Biochemist: A lone tryptophan sits on a helix in the binding site of our target, a DUF1292 domain-containing protein from a Mollicutes bacterium. We start from a 93-residue minibinder.

Target: MDNIKIKLANGEIISAELISYFELIDTSKKYIFYTKNETVENNLIKMYVSEVISSGSTVNISEKMSEEDWTNLKNIMKSILTGGNNSNIKYLEIGGD

Starting binder: SVDELEREFLDADEATAARFVDEIEARLERRGIPIFERAEDPPPGLIEMRRDPDTGALYPVLFSDRSRIRPSHNPLRHRIRLLRVLLRQYAAQ

Backbone model:
């Protein structure tokens, strides 16, 4: 639904579809779930998960995620999917006009 | 159909929805199909920030000319988007 553009380190600009964007209140870390709309084996849709890190005027998408962060994020994804209230999640959106 | 599964899932109570998610995950894992993947090489890249010339505030620019980041008042949208990814993977089986 919402399209975002990501500028890669080599200067290439790619389009991605934003799935979810949120901050975890306990850690103040922000995360983005997105897809590059790639066709992969067996018609699967590849979803990417990255931490969003601000540095001055720049906002980066992190390359690496610890096993602890990964495990926590999987539980958070399940929480989002089941629709339960999770007071630790502050949902964000990218607004247009 | 994916639309029918989505409606059934959204109408379910939390415990029933959790069982559907666990069942779908287990089914995909038995086939060696991950529900989602971590970021890969090459790295995902960069979201640029711009400075509002009137207020001096920084805001992220995601190369969508109209994007601003703000609190979401619609958590259901996040759930539906994530669910549709999951259901498309499930339906591809």

Structural biologist: That is target Trp70, which the binder's Phe36 and Arg38 lie against. Every structure and outcome here is computed, with nothing measured.

Biochemist: The binder's loop residue Leu46 makes a backbone hydrogen bond with target Lys7. So if I introduce L46S, does predicted binding go down?

Structural biologist: No, it goes up, and this becomes the working design. Ser46 keeps that bond and adds contact with target Asn60, whose polar side chain may prefer serine.

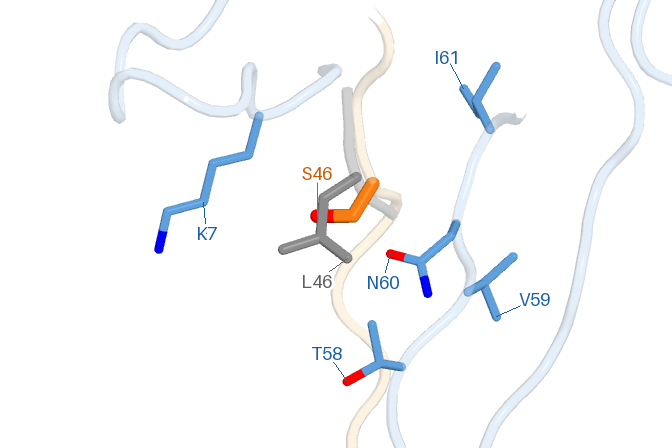
L46S near target Lys7 and Asn60, with the old side chain gray, the new one orange and target residues blue. These views use one predicted model apiece and draw its polar contacts as dashes; the text follows the consensus of the predictions, so the two can differ.

Biochemist: In the binder's loops, Pro42 grazes target Tyr34 and Tyr48, Gly45 pairs backbones with Ile61, and Phe63 touches Lys5. Does P42L+G45R+F63R improve or worsen predicted binding?

Structural biologist: Worsens it. No reliable pose emerges, so I cannot single out a swap.

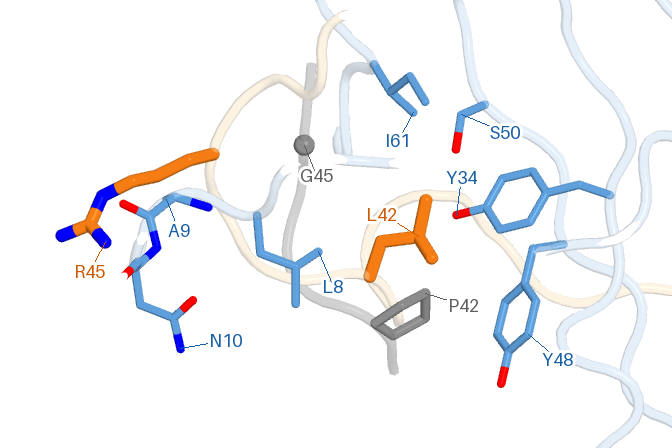
G45R and P42L laid onto the earlier pose, near target Tyr34, Tyr48 and Ile61.

Biochemist: Take Gly45 alone, with its bond to target Ile61. Is binding expected to survive G45L intact?

Structural biologist: No, it weakens. Leu45 reaches target Ile6, Leu8 and Ile61, but the backbone bond disappears, as does the one from binder Glu37 to target Met47. A side chain here probably disturbs the loop's fit.

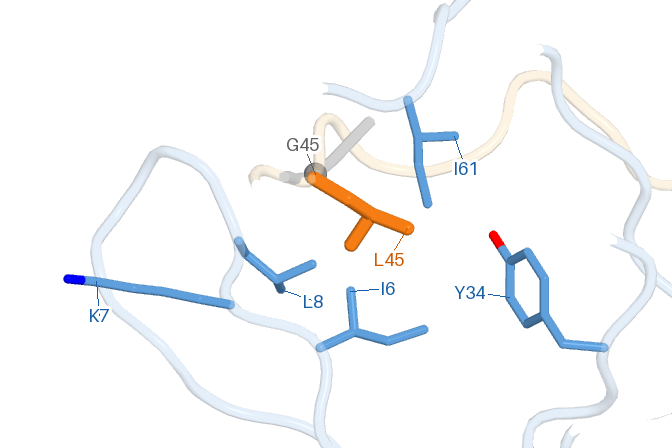
G45L beside target Ile6, Leu8 and Ile61.

Biochemist: Ala17, on the binder's second helix, rests against target Thr82. With A17T, does modelled binding go down?

Structural biologist: Yes, it drops. Thr17 still touches Thr82, but binder Arg79 loses its hydrogen bond to that residue's backbone. The branched side chain may crowd the spot.

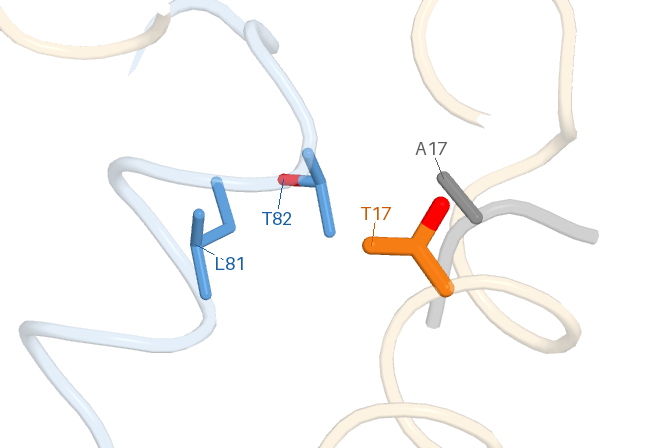
A17T beside target Leu81 and Thr82.

Biochemist: The binder's loop residue Ile33 brushes target Leu44. Arg81, on its third helix, touches Ile19 and forms salt bridges with Asp2 and Glu93. Does I33W+R81W help or hurt predicted binding?

Structural biologist: It hurts, leaving no dependable pose. Tryptophan cannot replace those salt bridges, though either swap could be responsible.

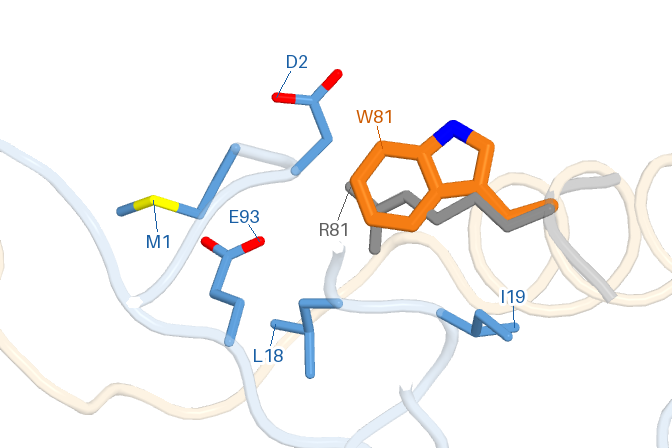
R81W near target Asp2, Ile19 and Glu93.

Biochemist: Among the binder's loops, Phe36 lies against target Met47, Trp70 and Met77, and Ile69 against Tyr21. Does modelled binding survive F36L+I69R?

Structural biologist: Yes, and it improves greatly, so both swaps enter the working design. Leu36 keeps those neighbours and also meets target Phe33, Tyr48, Val49 and Lys74, while Arg69 moves to Gly96. Leucine may settle into this largely hydrophobic pocket better than a rigid ring, but the credit cannot be divided.

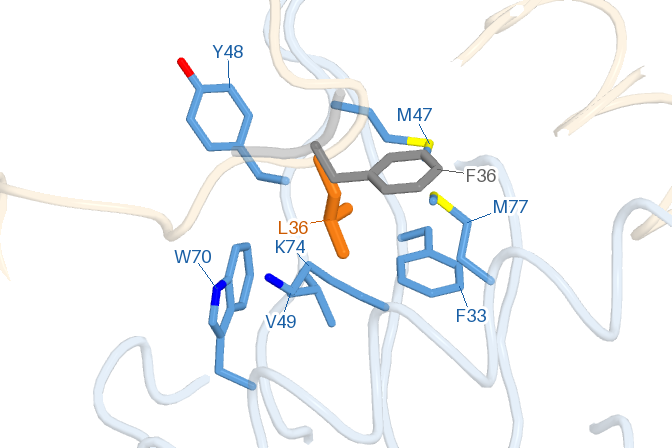
F36L among target Phe33, Met47, Val49, Trp70 and Met77.

Biochemist: The binder's helical Ala18 skims target Thr82, and Met49, on its first strand, contacts Tyr21 and Val59. If I introduce A18V+M49V, does predicted binding fall?

Structural biologist: Yes, steeply. Val18 presses on Thr82, while Val49 keeps Val59 but loses Tyr21. Crowding at one position or shorter reach at the other could explain it.

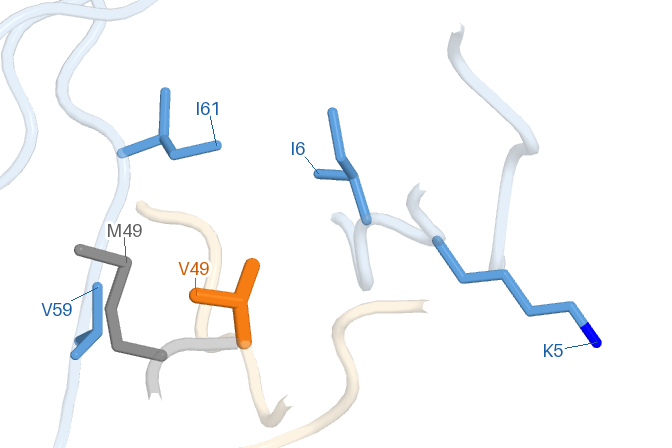
M49V near target Val59, with the old binder laid onto the new pose.

Biochemist: Met49 again, plus the binder's second-strand Pro60, which sits against target Leu18 and Tyr21. Is M49F+P60Y predicted to improve or worsen binding?

Structural biologist: Worsen it, badly, with no trustworthy pose. The aromatic rings may be too bulky near Tyr21.

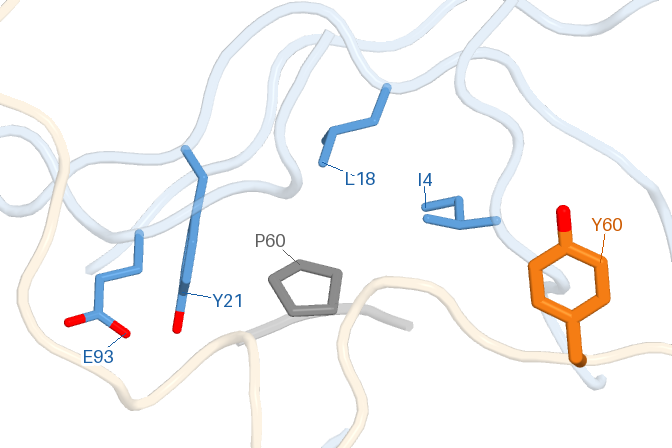
P60Y laid onto the earlier pose, near target Leu18 and Tyr21.

Biochemist: Binder Tyr59, on that strand, touches target Glu93. In the loops, Phe63 pairs backbones with Asn3 and contacts Ile4 and Lys5, and His73 lies along Tyr91, Leu92 and Glu93. Does computed binding withstand Y59I+F63L+H73S?

Structural biologist: Yes, and it improves, so all three carry forward. Those contacts persist, Ile59 adds target Ile94, and Leu63 packs against Asn3. Smaller side chains may let the chains nestle closer, though no swap is isolated.

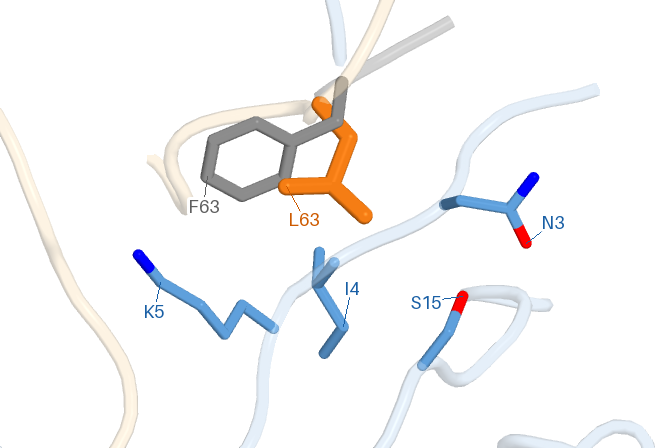
F63L beside target Asn3, Ile4 and Lys5.

Biochemist: The binder's loop residue Arg38 lies on target Trp70, forms a salt bridge with Glu67 and hydrogen-bonds to Met65's backbone. Ala57, on the second strand, grazes Glu93. With R38H+A57F, does predicted binding go down?

Structural biologist: Yes, sharply. His38 keeps only Trp70, and Phe57 merely brushes target Lys90 and Glu93. I suspect histidine lacks the necessary reach and charge, though Phe57 may contribute.

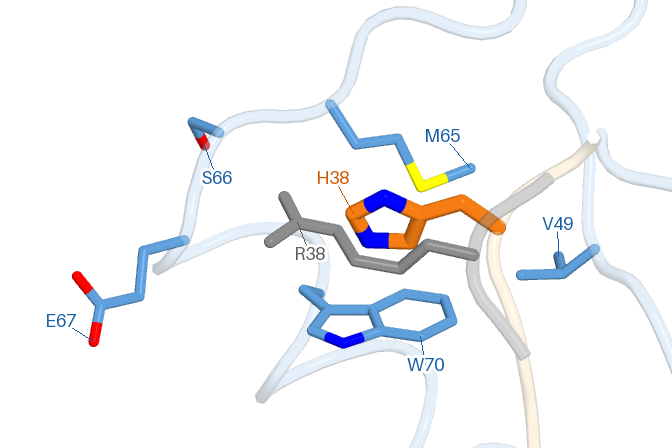
R38H near target Met65, Glu67 and Trp70.

Biochemist: Next door, binder Ala39 touches target Glu63. Can you tell me whether A39P improves or worsens predicted binding?

Structural biologist: Neither; it looks neutral, and the working design keeps alanine. Pro39 also touches Glu63, so the loop seems to accommodate its ring.

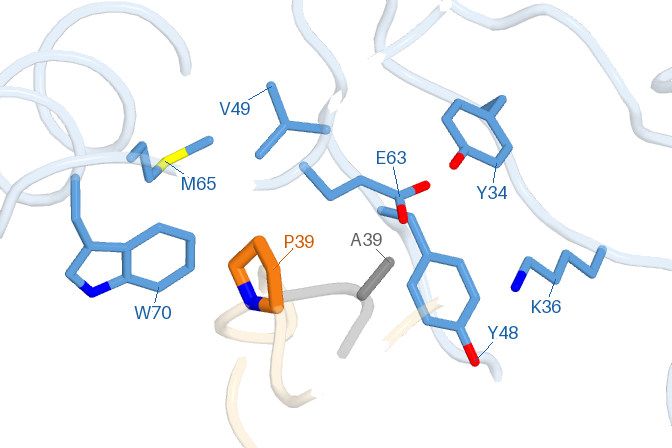
A39P near target Glu63.

Biochemist: Glu25, on the binder's second helix, forms a salt bridge with target Lys78, and the loop's Pro43 skirts Leu8, Ala9 and Glu63. Is binding expected to survive E25D+P43G?

Structural biologist: Yes, and it improves; both join the working design. Asp25 keeps the bridge and packs against Lys78, and binder Asp22 now pairs with that lysine too. Gly43 makes little contact. The shorter acid may draw the helix in, or glycine may relax the loop.

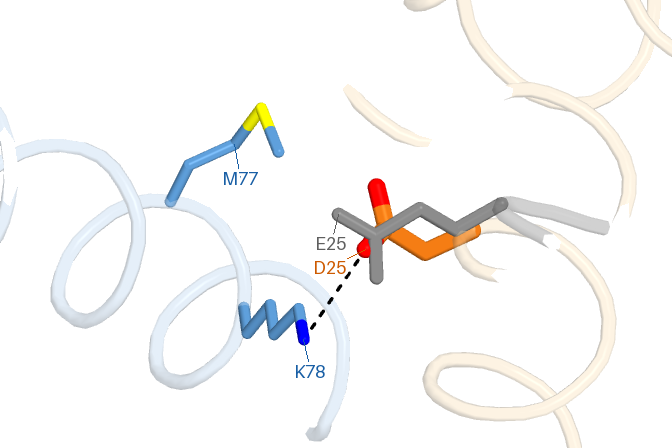
E25D beside target Met77 and Lys78.

Biochemist: On the same binder helix, Glu14 touches target Gly84, while Leu36 fills the pocket by Trp70. If I introduce E14A+L36Y, does modelled binding drop?

Structural biologist: Yes, a long way. Tyr36 loses target Phe33, Tyr48 and Val49, Ala14 only grazes Thr82, and binder Asp25 lets go of Lys78. The pocket may again disfavor a ring, although E14A clouds that reading.

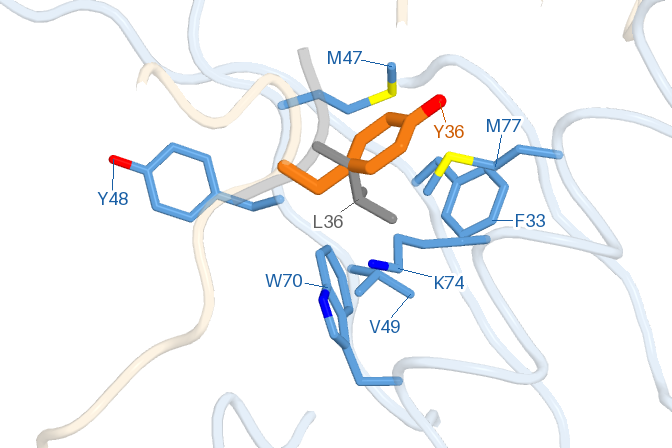
L36Y among target Phe33, Met47, Val49, Trp70 and Met77.

Biochemist: Binder Arg69 now lies against target Gly96 and Asp97, hydrogen-bonding to the latter's backbone. Does R69D improve or worsen predicted binding?

Structural biologist: Worsens it. The pose shifts, and Asp69 instead hydrogen-bonds to target Tyr21 and forms a salt bridge with Lys30. The target's acidic tail plausibly prefers a positive neighbour.

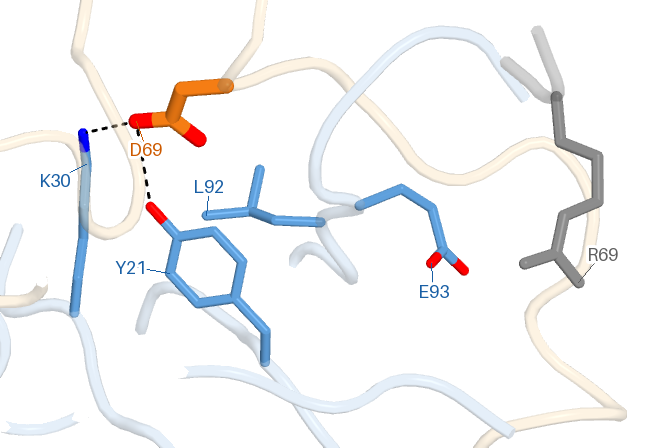
R69D near target Tyr21 and Lys30, with the old binder laid onto the new pose.

Biochemist: In the binder's loops, Gly45 still bonds to target Ile61, and Leu62 touches Asp2 and Gly95. Does computed binding survive G45P+L62G intact?

Structural biologist: No, it weakens greatly. Pro45 keeps the bond and packs against target Leu8, Ile61 and Glu63, but Gly62 only brushes Asn3. Another side chain at 45 may strain the loop, and losing leucine's packing could matter as much.

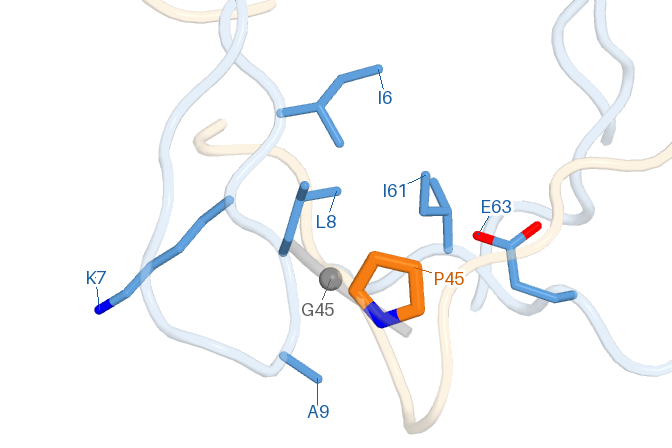
G45P beside target Leu8, Ile61 and Glu63.

Biochemist: The binder's loop residue Glu48 has only glancing contact with target Lys5, and Arg69 holds Gly96 and Asp97. With E48Q+R69Y, does predicted binding go down?

Structural biologist: Yes, it drops. Gln48 still grazes Lys5, and Tyr69 stays against the tail but loses the hydrogen bond. That fits a preference for arginine, though Glu48's charge goes too.

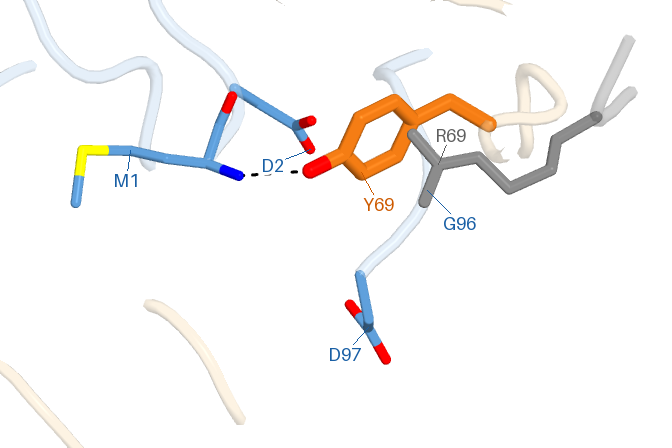
R69Y beside target Gly96 and Asp97.

Biochemist: Which design comes out best?

Structural biologist: The one carrying E25D+F36L+P43G+L46S+Y59I+F63L+I69R+H73S. Its predicted binding is far better than the start's, with a confidently modelled interface.

Final binder: SVDELEREFLDADEATAARFVDEIDARLERRGIPILERAEDPGPGSIEMRRDPDTGALIPVLLSDRSRRRPSSNPLRHRIRLLRVLLRQYAAQ

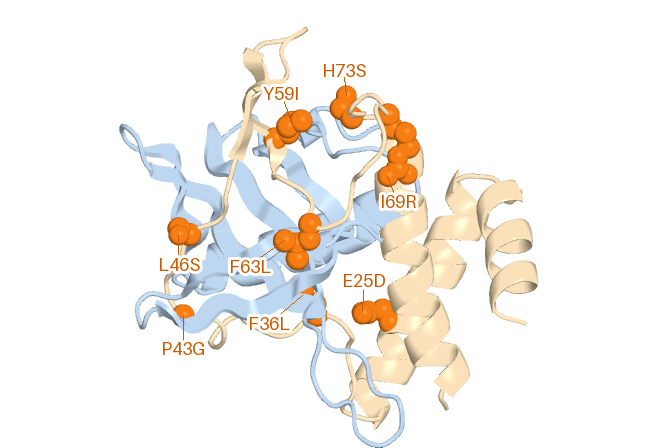
The final complex, with the target pale blue, the binder pale orange and side chains that differ from the start as orange spheres.

Biochemist: So what does this target want from a binder?

Structural biologist: The predictions favor leucine at binder position 36, in the pocket by target Met47, Trp70 and Met77. They favor arginines at 38, 69 and 81, facing target Glu67, the Asp97 tail and Asp2, and aspartates at 22 and 25 facing Lys78. Binder Gly45, Ser46 and Ile47 pair backbones with target strands, with small side chains preferred at 45 and 46. Binder Leu82, Leu83 and Leu86, never varied, provide hydrophobic packing against target Leu81.

They argue against leucine at binder position 45, threonine at 17 and aspartate at 69. Less certainly, since those swaps come in combinations, they discourage aromatic rings at 36, 49, 60 and 81, and stripping the side chain from Leu62.